The target is bacterial S-adenosylmethionine decarboxylase proenzyme, and the binder is a 67-residue miniprotein. All binding outcomes here are predictions drawn from modeled target-binder complexes, and neither the structures nor the outcomes are measured.

Target sequence: MKAIGTHLVVDAWESPAELLNDPECIRGALMDAVSVGGATLIDLCVHQFSPHGVTATATLAESHIALHTWPEHGYFAADLFFCGAGNPRKALEFLTQVLQAKQAKITTLTRGFEPMARPEDSSRWRPESQAVPAG

Starting design: QQSTETLTSAELFESFVESRTEEILAEQGGGGDAATYDAPYAEVKRELKSILRRYRRIRRRRRRRRQ

The predicted pose of the binder on its target:
């Protein structure tokens, strides 16, 4: 069974509000994290909300990083999906350090592959020719 | 497949430094024993701390602008 990618889902706590509410800081942190993770940046969108909060999405040749901040809670949520070469865990660890989170919860998901058909399941892959008679 | 862990800042720092050190050693043709490991480990640690100071400086500039 082969995975096509690793998806990290992250909660990070006790980050300084000044970093989390700074769109240029978030932009730079993501550019650096992509480089550290060995991925290739295609596009980076950063949006600052009123009165607080930044949402940023990085499109990568290897999939994506998304980041949402709640400066008023010292919290950010991120997800990193790398489907090619690269190391999303290292990119994530870099982000937690530069955004100065004191603690992070990381959930790792293996994505993308269907299980190989088992012998008794292989006939289920082939749709029977047509359709329930419609009457 | 799913796994979940919670890590402190110190654990995340150490994990990053170890991972980056291993990457550097692999790029250099893989010296791989403990004595070969220590110098690049110290260098990575120093470099990460230098990067972190840059983000601390951003934080200080942010405060001054608001005043």
């Amino acid at each position: 069974m082969k995975a096509i990618g690793t998806h990290l889902v992250v909660d990070a706590w006790e980050s300084p509000a000044e970093l989390l509410n700074d769109p240029e800081c978030i932009r730079g942190a993501l550019m650096d994290a992509v480089s550290v993770g060995g991925a290739t940046l295609i596009d980076l969108c950063v949006h600052q909300f009123s009165p607080h909060g930044v949402t940023a999405t990085a499109t990568l040749a290897e999939s994506h990083i998304a980041l949402h901040t709640w400066p008023e809670h010292g919290y950010f949520a991120a997800d990193l999906f790398f489907c090619g070469a690269g190391n999303p865990r290292k990119a994530l660890e870099f982000l937690t350090q530069v955004l100065q989170a004191k603690q992070a919860k990381i959930t790792t998901l293996t994505r993308g592959f269907e299980p190989m058909a088992r012998p008794e399941d292989s006939s289920r892959w082939r749709p029977e020719s047509q359709a329930v008679p419609a009457g | 497949q799913q796994s979940t862990e919670t890590l402190t800042s110190a654990e995340l720092f150490e994990s990053f430094v170890e991972s980056r050190t291993e990457e550097i050693l692999a790029e250099q043709g893989g010296g791989g024993d403990a004595a070969t490991y220590d110098a690049p480990y110290a260098e990575v640690k120093r470099e990460l701390k230098s990067i972190l100071r840059r983000y601390r400086r951003i934080r200080r500039r942010r405060r001054r602008r608001r005043q």

The binder's opening strand pairs through its backbone with the target strand around Ala104 to Thr108. Its first helix lies along the target helix bearing Lys90, Glu93, Phe94 and Gln97. Its second helix runs past target Phe94 and Val98 toward Asp32, Cys25 and Glu18. Every mutation below is made in the binder, on the best design so far.

Problem: How does the starting design fare with proline in place of Ser9 and tyrosine in place of Phe16, both in the first helix?

Solution: It underperforms in silico and is set aside. Tyr16 keeps phenylalanine's packing on target Val36, Lys90, Glu93 and Phe94. Pro9 still touches target Lys102 but loses the backbone hydrogen bond to it. Proline has no amide hydrogen to donate, making it the likelier culprit.

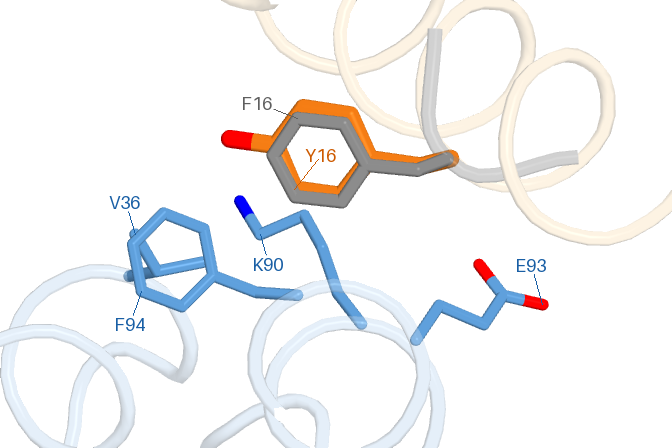
Tyrosine (orange, new) in place of Phe16 (gray, old), with target Val36, Lys90, Glu93 and Phe94 in blue. Here and below, any dashes link polar atoms that lie close in one sampled model; only those that persist from model to model count as bonds in the text.

Problem: What follows from asparagine in place of Ser3 and glutamine in place of Thr6 in the strand, plus glutamate in place of Phe16?

Solution: The design underperforms badly in silico. Asn3 keeps the backbone bond to target Thr108, and Gln6 trades packing on target Gln103 for a hydrogen bond. Glu16 loses the ring's contacts with target Val36, Lys90 and Phe94 and puts negative charge beside target Glu93, probably the main cost.

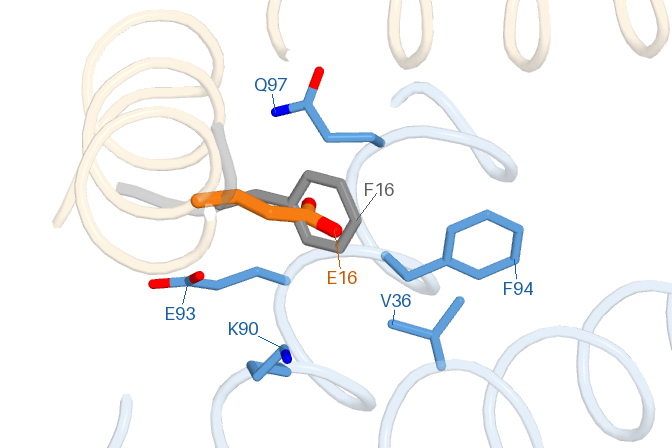
Glutamate in place of Phe16, with target Val36, Lys90, Glu93, Phe94 and Gln97.

Problem: What happens with serine in place of Thr4 in the strand and alanine in place of Glu23 in the first helix?

Solution: In silico, this design underperforms by a wide margin. Ser4 still hydrogen-bonds to target Thr107 but, lacking threonine's methyl, stops packing on target Lys105. Ala23 gives up the salt bridge to target Lys90. Either loss could matter.

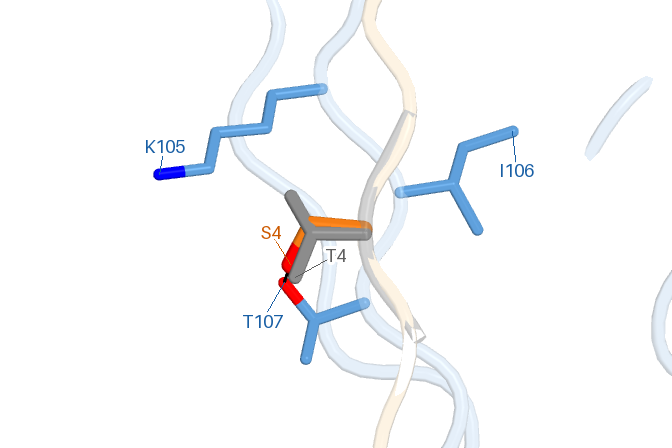
Serine in place of Thr4, with target Lys105, Ile106 and Thr107.

Problem: How about glutamine in place of Leu12 in the first helix and asparagine in place of Arg63 in the second?

Solution: The pair heavily underperforms the starting design in silico. Gln12 replaces nonpolar packing on target Thr96 with a hydrogen bond, while the short, neutral Asn63 forfeits the salt bridge to target Glu18 and hardly reaches it. The new bond apparently cannot repay these losses.

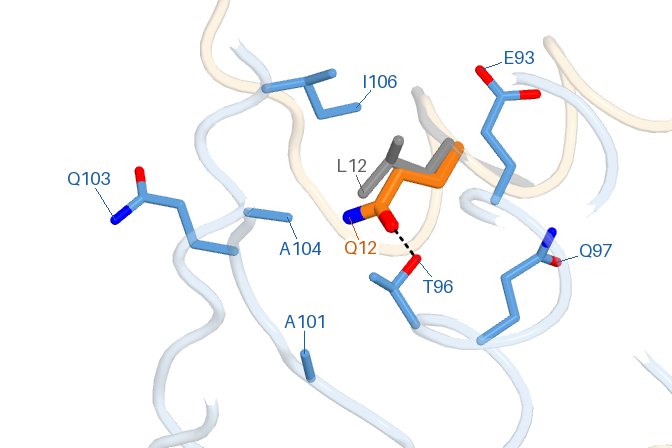
Glutamine in place of Leu12, with target residues including Glu93, Thr96 and Gln97.

Problem: What is the effect of asparagine in place of Glu5 in the strand and tyrosine in place of Arg62 in the second helix?

Solution: The result underperforms in silico. Tyr62 packs on target Asp22, which arginine only grazed, but removes positive charge from an acidic neighborhood. Asn5 keeps the backbone bond to target Ile106 and loses the salt bridge to target Arg89. Either change may outweigh the added packing.

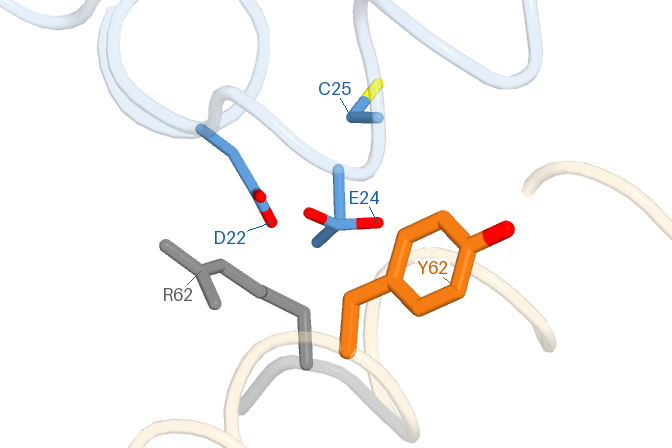
Tyrosine in place of Arg62, with target Asp22, Glu24 and Cys25, the old binder overlaid on the new pose.

Problem: How does the strand respond to asparagine in place of Ser3 and glutamine in place of Glu5?

Solution: The design ties with the start in silico, so neither mutation is kept. Both positions retain their backbone bonds, and Gln5 turns the salt bridge with target Arg89 into a hydrogen bond. Glutamine is longer than asparagine, which suggests that reaching Arg89 matters more than charge.

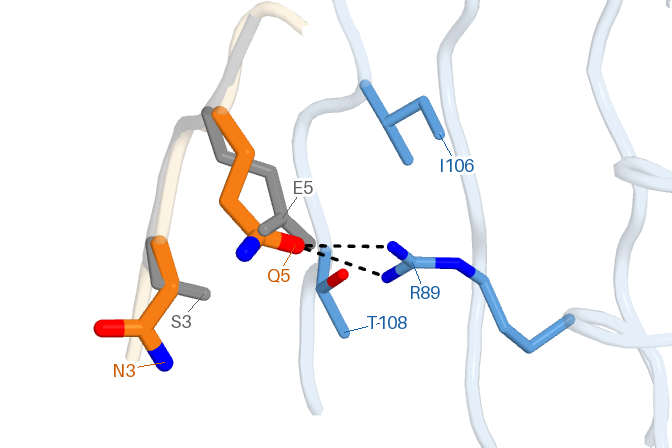
Glutamine in place of Glu5 and asparagine in place of Ser3, with target Arg89, Ile106 and Thr108.

Problem: What comes of leucine in place of Phe13 and threonine in place of Phe16, both in the first helix?

Solution: This design drastically underperforms in silico. Phe13 packed on target Gln97, and Phe16 on the patch around target Phe94. Removing both rings plausibly strips away too much packing, but the modeled pose is too uncertain to reveal new contacts.

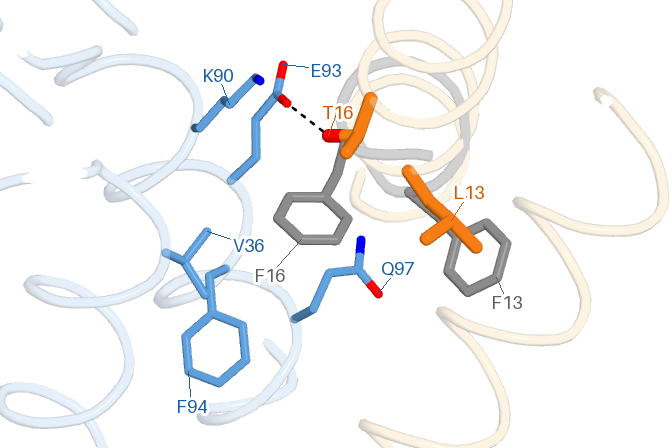
Threonine in place of Phe16 and leucine in place of Phe13, with target Val36, Lys90, Glu93, Phe94 and Gln97.

Problem: What about isoleucine in place of Phe16 and, in the second helix, glutamate in place of Arg59?

Solution: Together they underperform in silico. Ile16 packs on target Glu93, Phe94 and Gln97 but misses Val36 and Lys90, which the ring reached. Glu59 keeps the packing on target Pro16 and Leu19, yet sets a like charge beside target Glu18, formerly a salt-bridge partner. Both changes may contribute.

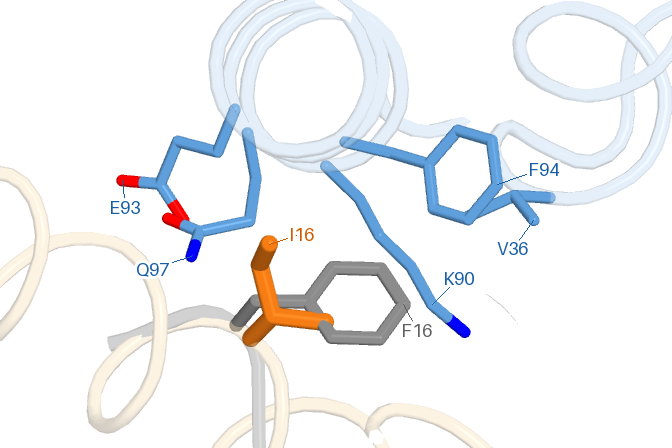
Isoleucine in place of Phe16, with target Val36, Lys90, Glu93, Phe94 and Gln97.

Problem: How does the first helix fare with isoleucine in place of Leu12 and tyrosine in place of Phe16?

Solution: The design outperforms the start in silico and becomes the best design so far. Ile12 shifts its packing from target Thr96 to Glu93 and Gln97, perhaps a snugger fit against that helix, while Tyr16 preserves the ring's contacts. Neither earns sole credit, but tyrosine's presence here strengthens the case against Pro9 earlier.

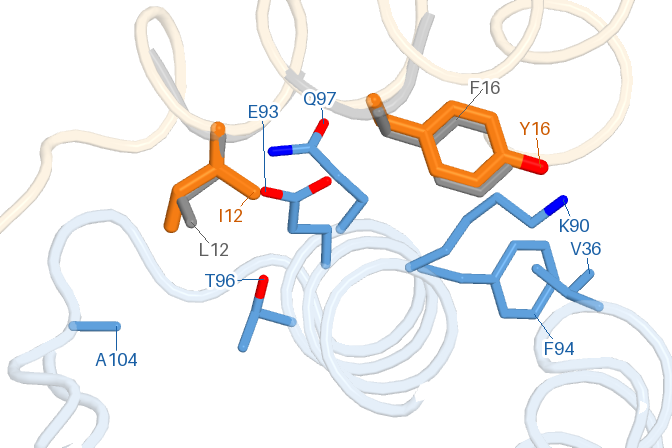
Tyrosine in place of Phe16 and isoleucine in place of Leu12, with target residues including Glu93, Phe94, Thr96 and Gln97.

Problem: What results from aspartate in place of Ser3, alanine in place of Arg20 in the first helix and alanine in place of Ile51 in the second?

Solution: The combination outperforms the best design so far in silico, and all three mutations carry forward. Ala20 removes a positive charge beside target Lys90, plausibly relieving repulsion. Asp3 keeps the backbone bond to target Thr108, and the smaller Ala51 still packs on target Phe94. Elsewhere, binder Glu23 gains a hydrogen bond to target Asn87, while binder Tyr16 loses touch with target Val36.

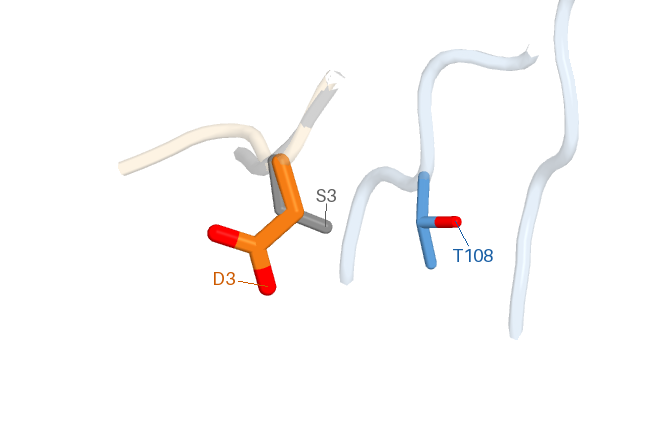
Aspartate in place of Ser3, with target Thr108.

Problem: What happens in the second helix with serine in place of Arg59 and tyrosine in place of Arg66?

Solution: Performance in silico is essentially unchanged, and neither mutation is adopted. By now, Arg59 packs on target Pro16, Glu18 and Leu19 and hydrogen-bonds to target Gln100. Ser59 loses Pro16 and Gln100 but hydrogen-bonds to Glu18, possibly an even trade. Neither residue at position 66 makes lasting target contact.

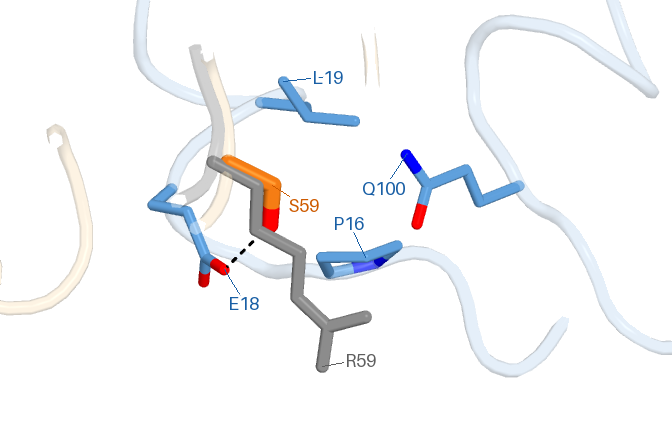
Serine in place of Arg59, with target Pro16, Glu18, Leu19 and Gln100.

Problem: What follows from asparagine in place of Gln2 in the strand and serine in place of Arg56 in the second helix?

Solution: The design runs level with the best design so far in silico and is not kept. The shorter Asn2 still packs on target Thr107 and Leu109. Ser56 hydrogen-bonds to target Gln100, which arginine only brushed, with no evident net benefit.

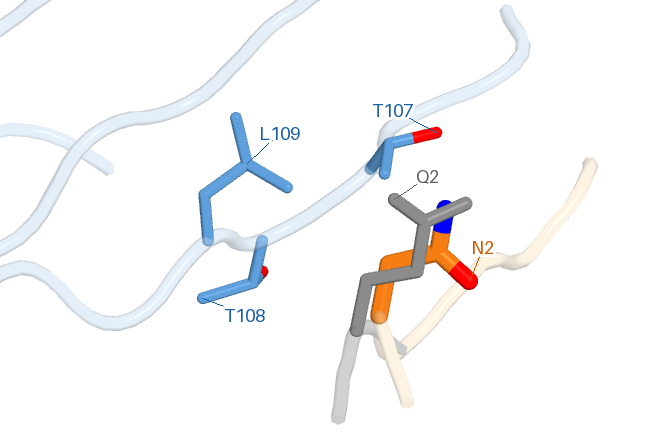
Asparagine in place of Gln2, with target Thr107, Thr108 and Leu109.

Problem: How about glutamate in place of Asp3, with proline in place of Leu48 and lysine in place of Arg63 in the second helix?

Solution: It underperforms severely in silico, with no reliable pose to inspect. Previously, Asp3 paired with target Thr108, Leu48 packed on target Phe94, and Arg63 formed a salt bridge with target Glu18. Glutamate and lysine preserve charge, so suspicion falls on proline, which can break a helix.

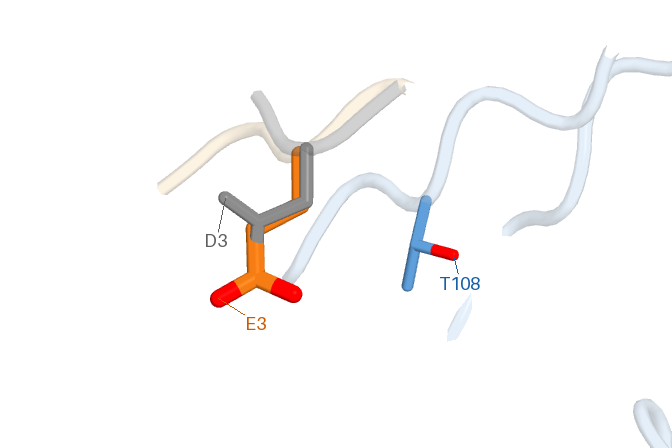
Glutamate in place of Asp3, with target Thr108.

Problem: What is the effect of threonine in place of Asp3 and valine in place of Leu7, both in the strand?

Solution: In silico the design merely matches the best design so far, which stands. The backbone bonds to target Thr108 and Ala104 persist, and Val7 adds packing on target Ala104 and Ile106. Both new residues are beta-branched and suit strands, so the contacts leave the lack of gain unexplained.

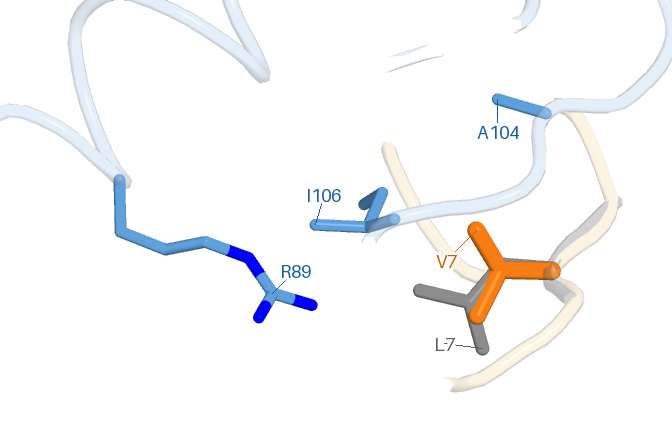
Valine in place of Leu7, with target Arg89, Ala104 and Ile106.

Problem: What comes of proline in place of Leu7 and, in the second helix, glycine in place of Tyr55?

Solution: The design greatly underperforms in silico, and its pose cannot be trusted. Leu7 made a backbone bond to target Ala104, which proline may disrupt. Tyr55 packed on target Cys25, Ala29 and Val98 and hydrogen-bonded to target Asp32 and the Ala29 backbone. Glycine has no side chain to do this and also tends to loosen helices.

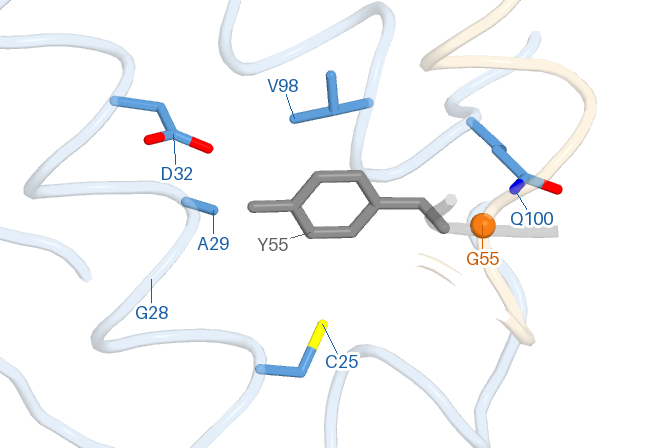
Glycine in place of Tyr55, overlaid on the earlier design's pose, with target residues including Cys25, Ala29, Asp32 and Val98.

Problem: How does the binder fare with tyrosine in place of Ser19 in the first helix and serine in place of Tyr55?

Solution: This pair underperforms sharply in silico. Ser19 only skimmed target Asn87, whereas Tyr19 packs on target Arg89 and Glu93. Ser55, however, loses tyrosine's hydrogen bonds and scarcely touches target Val98. Nearby, binder Arg54 loses its salt bridge to target Asp32, and binder Ile58 its packing on target Leu19. Tyr55 therefore appears to anchor this helix.

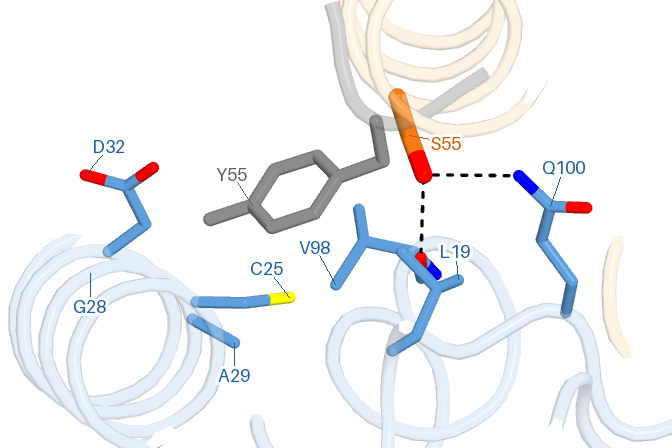
Serine in place of Tyr55, with target residues including Cys25, Ala29, Asp32 and Val98.

Problem: What results from valine in place of Thr6 in the strand and leucine in place of Arg59?

Solution: The design outperforms the best design so far in silico, and both mutations are kept. Val6 extends its packing from target Gln103 to Lys105 as well. Leu59 drops the hydrogen bond to target Gln100 but keeps the packing on target Pro16, Glu18 and Leu19. Nonpolar side chains seem to suit these surfaces, though their separate contributions are unknown.

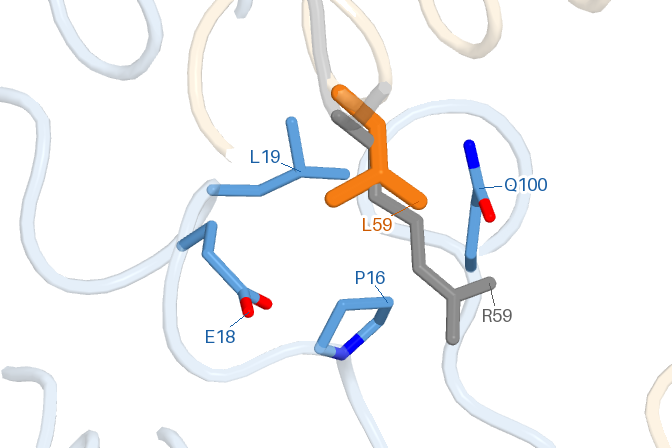
Leucine in place of Arg59, with target Pro16, Glu18, Leu19 and Gln100.

This last design is the overall best. It carries Asp3, Val6, Ile12, Tyr16, Ala20, Ala51 and Leu59, far outperforms the start in silico, and has a confidently predicted interface.

Final design: QQDTEVLTSAEIFESYVESATEEILAEQGGGGDAATYDAPYAEVKRELKSALRRYRRILRRRRRRRQ

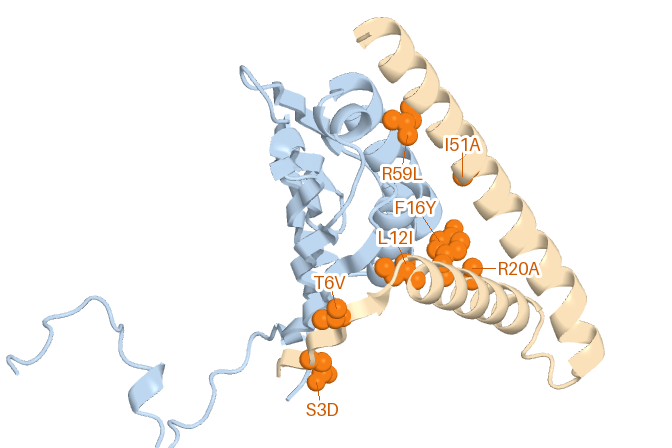
The final complex, with the target pale blue, the binder pale orange and side chains that differ from the start as orange spheres.

Because mutations came in groups, preferences at single positions remain inferences. The predictions favor a binder strand that keeps its backbone pairing with the target, with Thr4 and Val6 packed on target Lys105 and a long glutamate or glutamine at position 5 reaching target Arg89. Position 3 binds through its backbone and accepts several polar side chains.

In the first helix, they favor Ser9 bonded to target Lys102, a nonpolar residue such as isoleucine at position 12, and aromatic rings at 13 and 16 against target Gln97 and Phe94. Beside target Lys90, they favor a small neutral residue at 20 and glutamate at 23. In the second helix, they favor Leu48 on target Phe94, tyrosine at 55 for both packing and hydrogen bonds, leucine at 59 against target Pro16 and Leu19, and arginines at 62 and 63 facing target Asp22 and Glu18.

The predictions disfavor proline in the paired strand or the helices, shrinking the aromatic anchors at 16 and 55, and placing like charges beside target Glu18, Lys90 or Glu93.